# A nanobody against an EthD domain-containing protein

Target sequence: MAGFAVKYKAVDGEYYDKTHLPLAGAQIGKWVKALRVIRGKGDFQQITLVDLKDGVTASEVLESAEMKAVTADMANFTDPQAVEVLRFE

Starting nanobody (VHH) sequence: EVQLVESGGGLVQTGGSLRLSCTASGSFYLFPFMGWYRQVPGTQYELVAGITEAGREYYEDSVKGRFTISRDNAKNTLYLQMNSLKPEDTGMYYCAGFNPEYFKSSWGQGTQVTVSS

This is the structural model for those sequences.
């Protein structure tokens, strides 16, 4: 199952939930089968798991213009330099 | 796909009022949460006011007491009454609906609000 995980060291959770997620839904939601936000304490505050619809690759989403718009918003709720992305099949 | 179309923006002097409207091409029930967002170009989007299907309202601190959000589900229309406008309220205002269960949203193209001193 294709998808990706985004790991955030620190997150403004209110902005993420109220603004970033609706923006991401508008941009990449057409490709997404399921999304799960996992929050905890420690070295990383949040992991967002994105499962893609059948036939959609992580590369086509992550390299898309739609994803550029989503990524550009990251500076509003996290340090973009500390973001890690893991792709999976 | 649900299209959202905003109207009611314009130029107004400090202290003035505007009423923004947002009409959906489909049913608002697809969006348990709807809201008004604003952006000055090159800046972050800010949720100004939000409303749930059940009628729970959210307001950004700088607009509390001045702005009122409402939704008319029968007419598929969302409203923002903006009173006591300040130059800081200047920006492009977007209507958006979000359904987190399906990770789905729709955003309008925006309506410009300009508040002169």
């Amino acid at each position: 199952m294709a998808g990706f995980a985004v790991k955030y060291k620190a997150v403004d959770g209110e902005y993420y939930d109220k603004t970033h997620l609706p923006l991401a839904g508008a941009q990449i939601g057409k490709w997404v089968k399921a999304l799960r936000v996992i929050r905890g304490k420690g070295d990383f505050q949040q992991i967002t798991l994105v499962d893609l619809k059948d036939g959609v690759t992580a590369s086509e989403v992550l390299e898309s213009a739609e994803m550029k718009a989503v990524t550009a918003d990251m500076a509003n709720f996290t340090d973009p330099q500390a973001v890690e992305v893991l792709r999976f099949e | 796909e649900v299209q959202l179309v905003e109207s009611g923006g314009g130029l107004v002097q400090t202290g003035g009022s505007l009423r923004l409207s947002c009409t959906a091409s489909g049913s608002f029930y697809l969006f348990p949460f709807m809201g008004w967002y604003r952006q000055v170009p090159g800046t972050q989007y800010e949720l100004v006011a939000g409303i749930t299907e059940a009628g729970r309202e959210y307001y950004e601190d700088s607009v509390k007491g001045r702005f009122t959000i409402s939704r008319d589900n029968a007419k598929n229309t969302l409203y923002l009454q903006m009173n006591s406008l300040k130059p800081e309220d200047t920006g492009m205002y977007y209507c958006a609906g979000f359904n987190p269960e399906y990770f789905k949203s729709s955003w309008g193209q925006g309506t410009q609000v300009t508040v002169s001193s």

The target is an EthD domain-containing protein from Candidatus Wildermuthbacteria, possibly just one domain of it. The site is mostly helical, running from target Tyr15 to Gly29, with Val32, Leu35 and Asn76 nearby. The binder meets it through Phe98, Phe103 and Ser105 in CDR3 and the framework residues Tyr37, Gln44, Leu47 and Trp107.

Every structure and binding effect here is computed, not measured. Numbering is sequential along each chain, not by an antibody scheme. All substitutions are in the binder, and each mutant is built on and compared with the running best, initially the starting design.

## CDR3 along the target helix

Problem: Explain briefly how Phe103 to Ser with Ser105 to Ile changes predicted binding.

Solution: The pair erodes it severely. Phe103 lies against target Leu21, Ala24, Gly25, Gly29, Val32 and Leu35, while Ser105 hydrogen-bonds to the backbone of target Pro22 and Ala26. The mutant has no reliable pose. Serine probably cannot cover that nonpolar patch, and isoleucine lacks a hydroxyl, so either could be responsible.

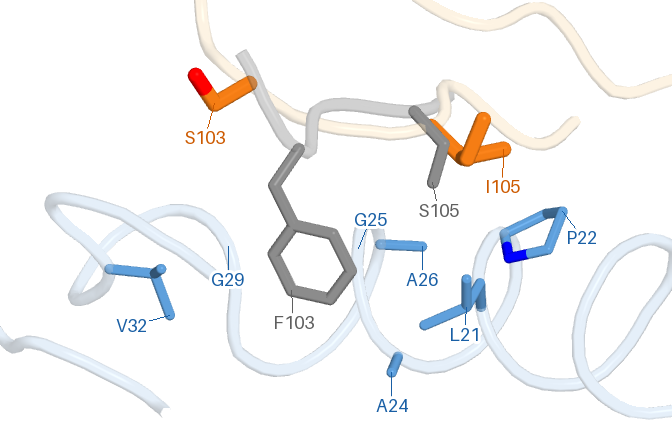
Phe103 to Ser and Ser105 to Ile, overlaid on the earlier pose near target Leu21, Pro22 and Val32, with old side chains gray, new ones orange and target residues blue. Throughout, dashed lines are the polar contacts of just the one model drawn; the text follows the consensus of the predictions, so the two can differ.

Problem: Is Phe98 to Val likely to harm binding?

Solution: Yes, the predicted harm is large. Phe98 rests on target Leu21 and Pro22, and with valine no dependable complex emerges. Aromatic rings stack well on proline, which a short, branched side chain probably cannot imitate.

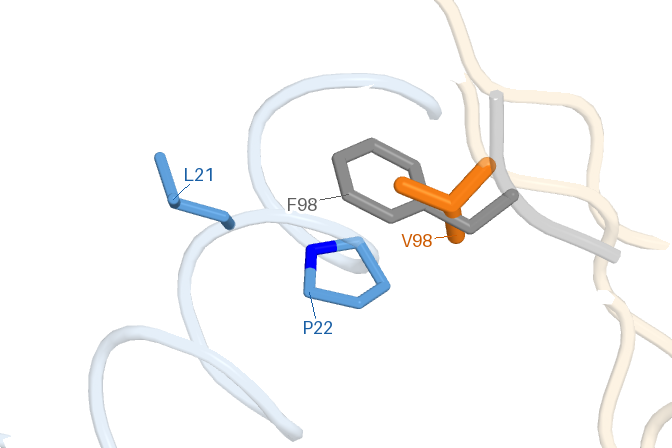
Phe98 to Val beside target Leu21 and Pro22.

Problem: Does Phe103 to Pro give better predicted affinity than the running best?

Solution: No, far poorer, and the binder's placement becomes uncertain. Proline probably cannot span the patch from target Leu21 to Leu35 as phenylalanine does, and it also constrains the loop's backbone.

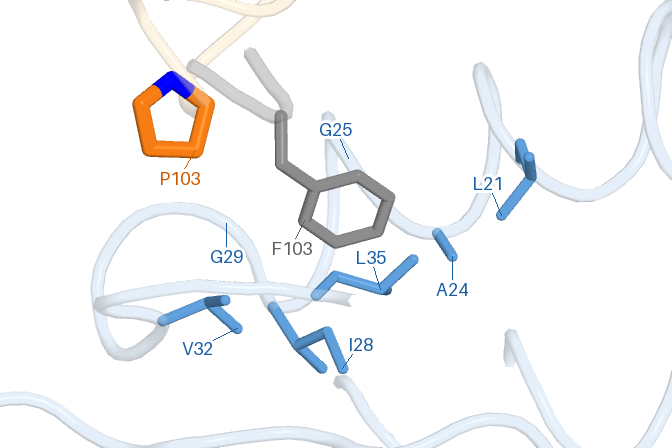
Phe103 to Pro, overlaid on the earlier pose near target Leu21, Val32 and Leu35.

Problem: What does Tyr58 to Phe with Phe98 to Asn do to the modelled strength of the complex?

Solution: It weakens it greatly, leaving no trustworthy pose. Tyr58, in CDR2, only grazes target Glu14 and Lys18. The likelier cause is the small, polar asparagine replacing the ring on target Leu21 and Pro22, though the pairing prevents a firm conclusion.

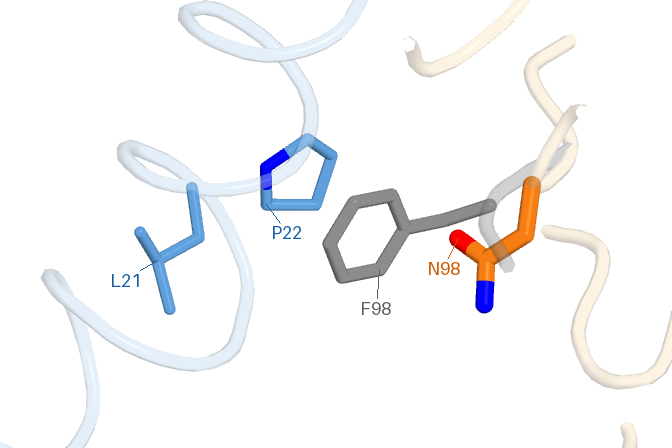
Phe98 to Asn, overlaid on the earlier pose near target Leu21 and Pro22.

## CDR2 and the end of CDR3

Problem: Is predicted binding gained or reduced with Tyr58 to Glu and Ser105 to Gly?

Solution: Gained, and this mutant becomes the running best. Glu58 turns a glancing contact into a salt bridge with target Lys18. Gly105 gives up serine's hydrogen bonds but makes a backbone-to-backbone one with target Gly25, perhaps because the loop can lie closer. Binder Tyr45 also gains a backbone hydrogen bond to target Tyr15, and binder Lys104 bonds to the backbone of target Gly29. Neither substitution can be credited alone.

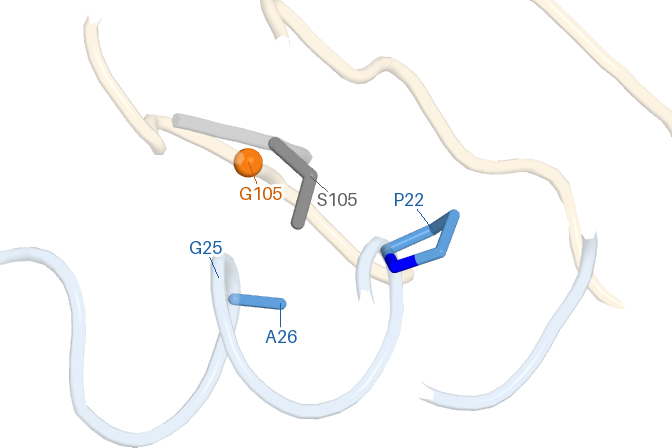
Ser105 to Gly beside target Pro22, Gly25 and Ala26.

Problem: How does Phe103 to Tyr with Lys104 to Arg change predicted binding?

Solution: It erodes it sharply. The pose shifts, and of phenylalanine's partners Tyr103 keeps only target Leu35. Arg104 loses the bond to target Gly29 and remains near the like charge of target Lys53. The tyrosine hydroxyl may fit the nonpolar patch badly, but arginine could share the blame.

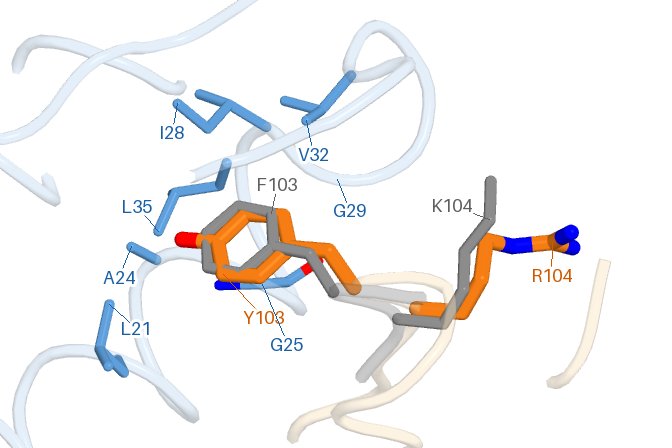
Phe103 to Tyr and Lys104 to Arg near target Leu21, Gly29 and Leu35.

Problem: Is Phe98 to Ile with Phe103 to Met likely to be harmful?

Solution: Yes, binding is expected to suffer badly, and no clear pose is found. Both rings that lie against target Leu21 are removed together. The replacements are still hydrophobic, which suggests that shape matters as well.

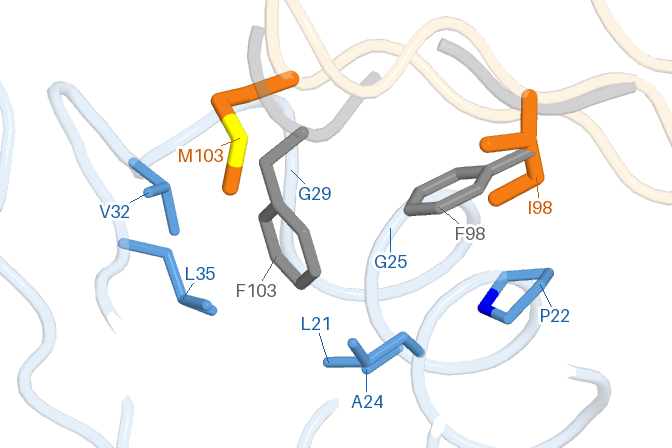
Phe98 to Ile and Phe103 to Met, overlaid on the earlier pose near target Leu21, Pro22 and Leu35.

Problem: Does Ser106 to Gly improve on the predicted affinity of the running best?

Solution: No, it falls far below, with no settled pose. Ser106 only brushes target Ala26, so the contacts do not explain this. A second glycine next to Gly105 may leave the loop too flexible.

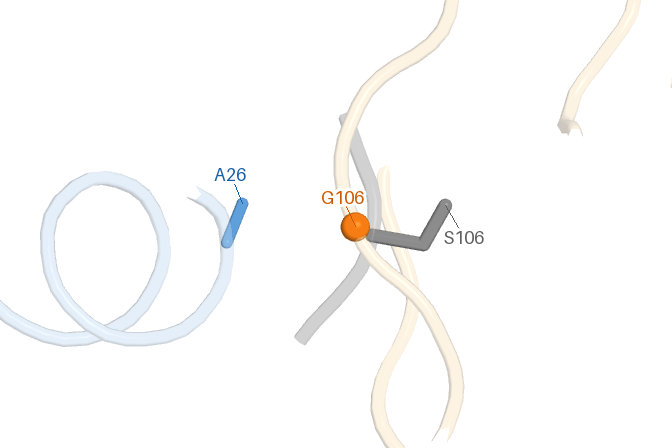
Ser106 to Gly, overlaid on the earlier pose near target Ala26.

Problem: What does Lys104 to Thr with Gly105 to Thr do to the computed strength of the complex?

Solution: It weakens it greatly. Lys104 and Gly105 hydrogen-bond to the backbone of target Gly29 and Gly25 respectively, and the mutant cannot be placed reliably. A branched side chain at 105 may crowd the helix, although its effect is not isolated.

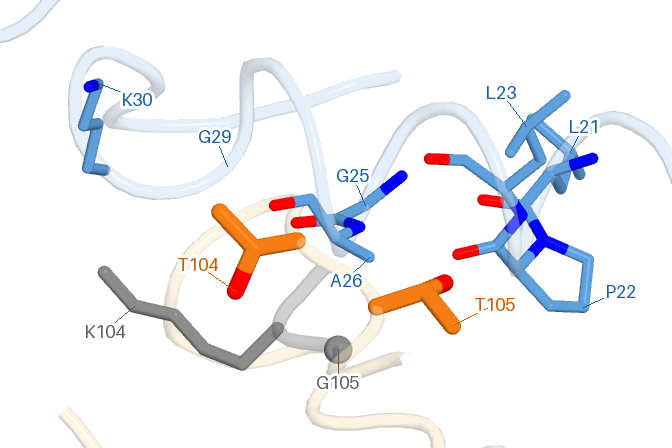
Lys104 to Thr and Gly105 to Thr, overlaid on the earlier pose near target Gly25, Ala26 and Gly29.

## The rim of the interface

Problem: Is predicted binding gained or reduced with Glu57 to Leu?

Solution: Neither; it is about unchanged. Neither side chain makes lasting contact with the target from this CDR2 position. The backbone bond from binder Tyr45 to target Tyr15 disappears at no evident cost. The running best keeps Glu57.

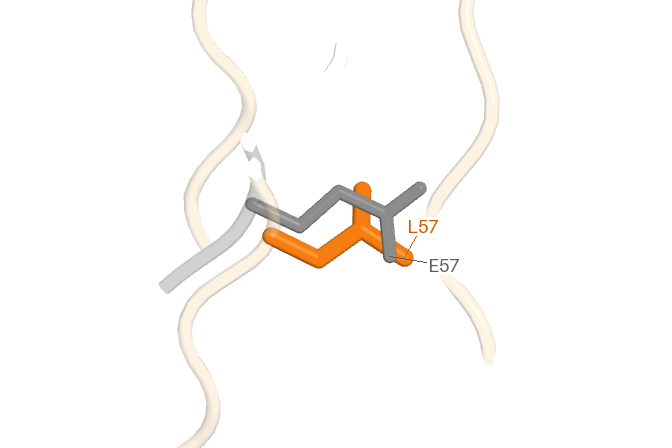
Glu57 to Leu, with no target residue near enough to draw.

Problem: Explain briefly how Ala54 to Tyr with Lys104 to Asn changes predicted binding.

Solution: The pair boosts it, and both join the running best. Position 54 has no steady target contact before or after. Asn104 loses the bond to target Gly29 and just skims target Gly25, but it removes a positive charge near target Lys53. Relief of that repulsion is plausible, though a contribution from Tyr54 cannot be excluded.

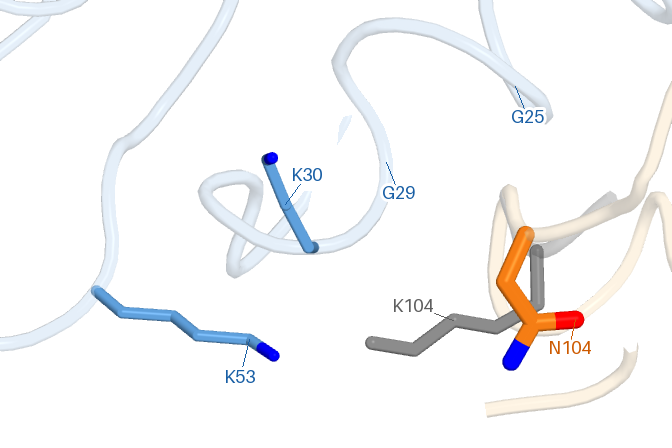
Lys104 to Asn near target Gly25, Gly29 and Lys53.

## The contacts around target Lys18, Leu21 and Pro22

Problem: Is Glu58 to Tyr with Phe98 to Thr likely to harm binding?

Solution: Yes, the expected harm is severe, with no convincing pose. The mutant gives up both the carboxylate paired with target Lys18 and the ring on target Leu21 and Pro22. Since the starting design binds with Tyr58 in the model, threonine is the stronger suspect.

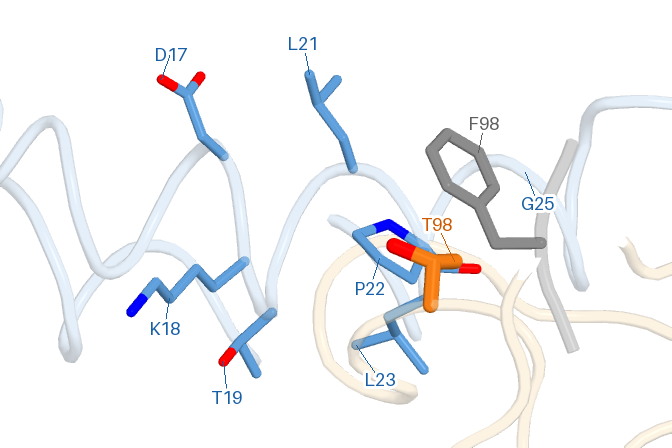
Phe98 to Thr, overlaid on the earlier pose near target Lys18, Leu21 and Pro22.

Problem: Does Phe98 to Ala with Asn104 to Val give better predicted affinity than the running best?

Solution: No, far poorer, and the pose is undetermined. Asn104 has little contact to lose, whereas alanine leaves only a methyl group to cover target Leu21 and Pro22. That probably dominates, though valine is not tested alone.

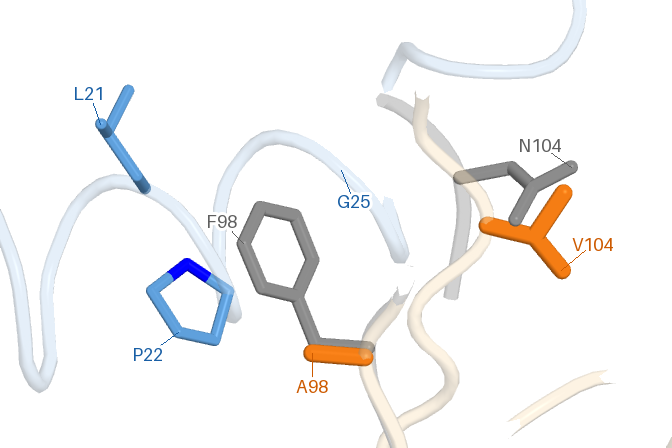
Phe98 to Ala and Asn104 to Val, overlaid on the earlier pose near target Leu21, Pro22 and Gly25.

Problem: What does Phe98 to Tyr do to the modelled strength of the complex?

Solution: It strengthens it, and Tyr98 enters the running best. The ring still rests on target Leu21 and Pro22, and binder Phe103 now also reaches target Ile28. No hydrogen bond to the target appears for the new hydroxyl, so the benefit may come from a subtle reseating of the loop.

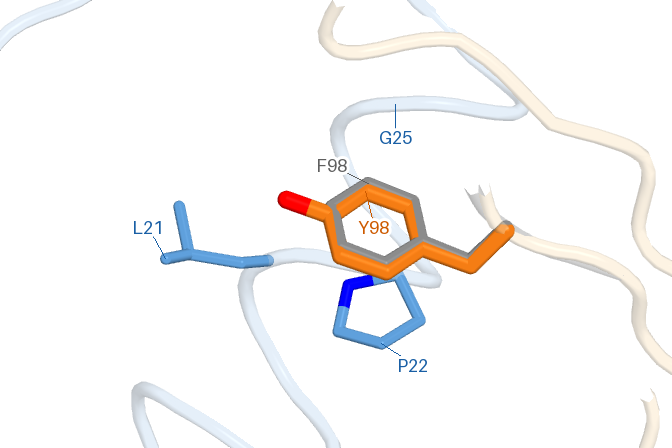
Phe98 to Tyr beside target Leu21, Pro22 and Gly25.

## CDR3 across the nonpolar face

Problem: Is predicted binding gained or reduced with Phe103 to Leu and Ser106 to Asp?

Solution: Greatly reduced, with no reliable pose. Leucine offers the patch around target Ile28, Val32 and Leu35 less surface than phenylalanine, and aspartate brings a charge near target Ala26. Both positions have proved sensitive alone, so either may be the cause.

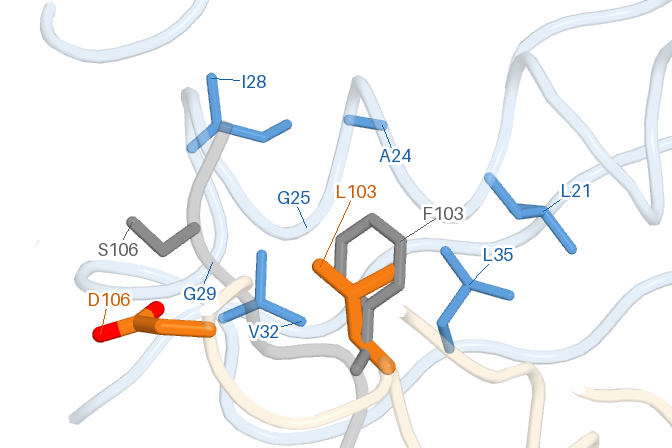
Phe103 to Leu and Ser106 to Asp near target Leu21, Ile28 and Leu35.

Problem: How does Phe103 to Trp change predicted binding?

Solution: It erodes it heavily. Tryptophan keeps most of phenylalanine's partners and adds a hydrogen bond to the backbone of target Leu21, but loses target Gly29. These contacts hardly explain so large a drop; the bigger ring may sit awkwardly against the helix.

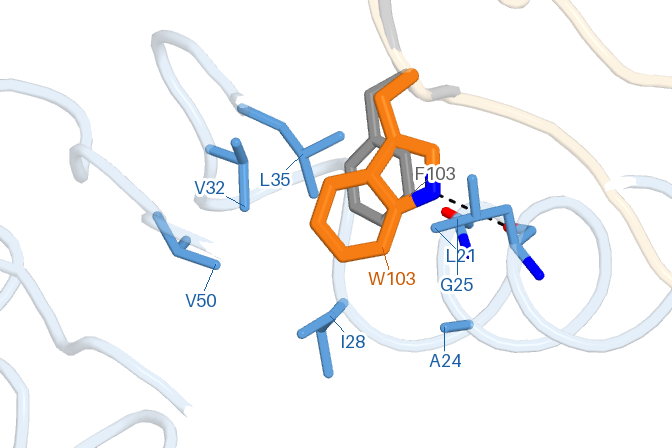
Phe103 to Trp among target Leu21, Ile28, Val32 and Leu35.

Problem: Is Pro100 to Leu with Gly105 to Ser likely to be harmful?

Solution: Yes, the predicted loss is large, and no stable pose emerges. Pro100 has no steady target contact, and Gly105 by now only grazes target Gly25 and Ala26. The starting design accommodates Ser105, so losing proline's hold on the loop shape may matter more, but the contacts cannot settle it.

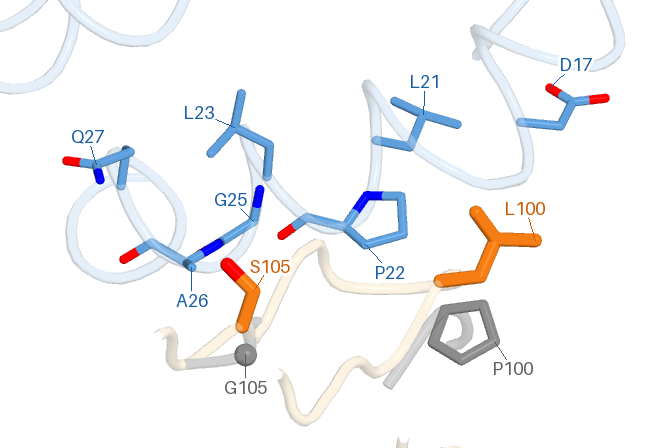
Pro100 to Leu and Gly105 to Ser, overlaid on the earlier pose near target Pro22, Gly25 and Ala26.

Problem: Does Glu58 to Arg with Tyr98 to Leu give better predicted affinity than the running best?

Solution: No, far poorer, with no dependable pose. Arginine replaces the salt bridge to target Lys18 with a like charge, and leucine removes the ring from target Leu21 and Pro22. Both plausibly contribute.

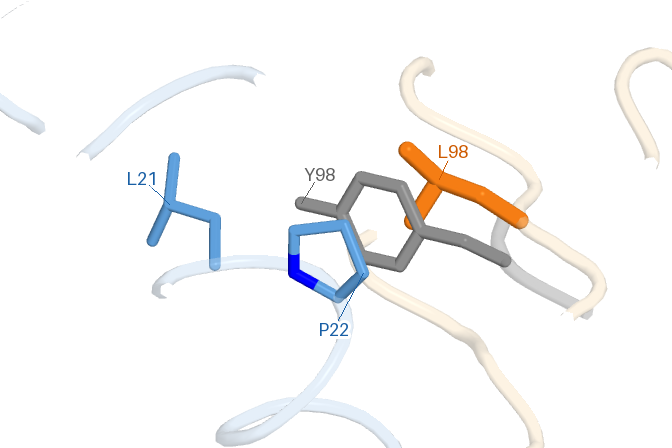
Tyr98 to Leu beside target Leu21 and Pro22.

## The whole interface

The best design carries Ala54 to Tyr, Tyr58 to Glu, Phe98 to Tyr, Lys104 to Asn and Ser105 to Gly. It is predicted to bind far better than the starting design, with a confidently modelled interface.

Final sequence: EVQLVESGGGLVQTGGSLRLSCTASGSFYLFPFMGWYRQVPGTQYELVAGITEYGREEYEDSVKGRFTISRDNAKNTLYLQMNSLKPEDTGMYYCAGYNPEYFNGSWGQGTQVTVSS

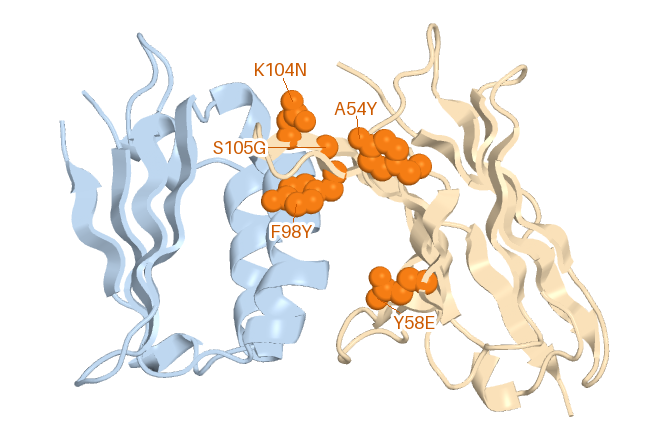
The final complex, with the target pale blue, the binder pale orange and side chains that differ from the start as orange spheres.

The predictions favor two aromatic anchors in CDR3. Binder position 98 needs a ring on target Leu21 and Pro22, with tyrosine ahead of phenylalanine. Position 103 favors phenylalanine on the nonpolar patch from target Leu21 to Leu35; every mutant replacing it fares far worse, even with another aromatic.

Around these, the predictions favor glutamate at 58 facing target Lys18, neutral asparagine at 104 and glycine at 105, though each gain comes from a paired substitution. The framework, left unvaried, completes the interface: binder Tyr37, Gln44 and Tyr45 meet target Tyr15, Lys18, Thr19 and Asn76, and binder Trp107 covers target Pro22 and Leu23.

The models argue against nonaromatic residues at either anchor and, more tentatively, against positive charge near target Lys18 or Lys53 and branched side chains at 105. They also favor keeping binder Ser106 and perhaps Pro100, which may shape the loop while making little contact with the target.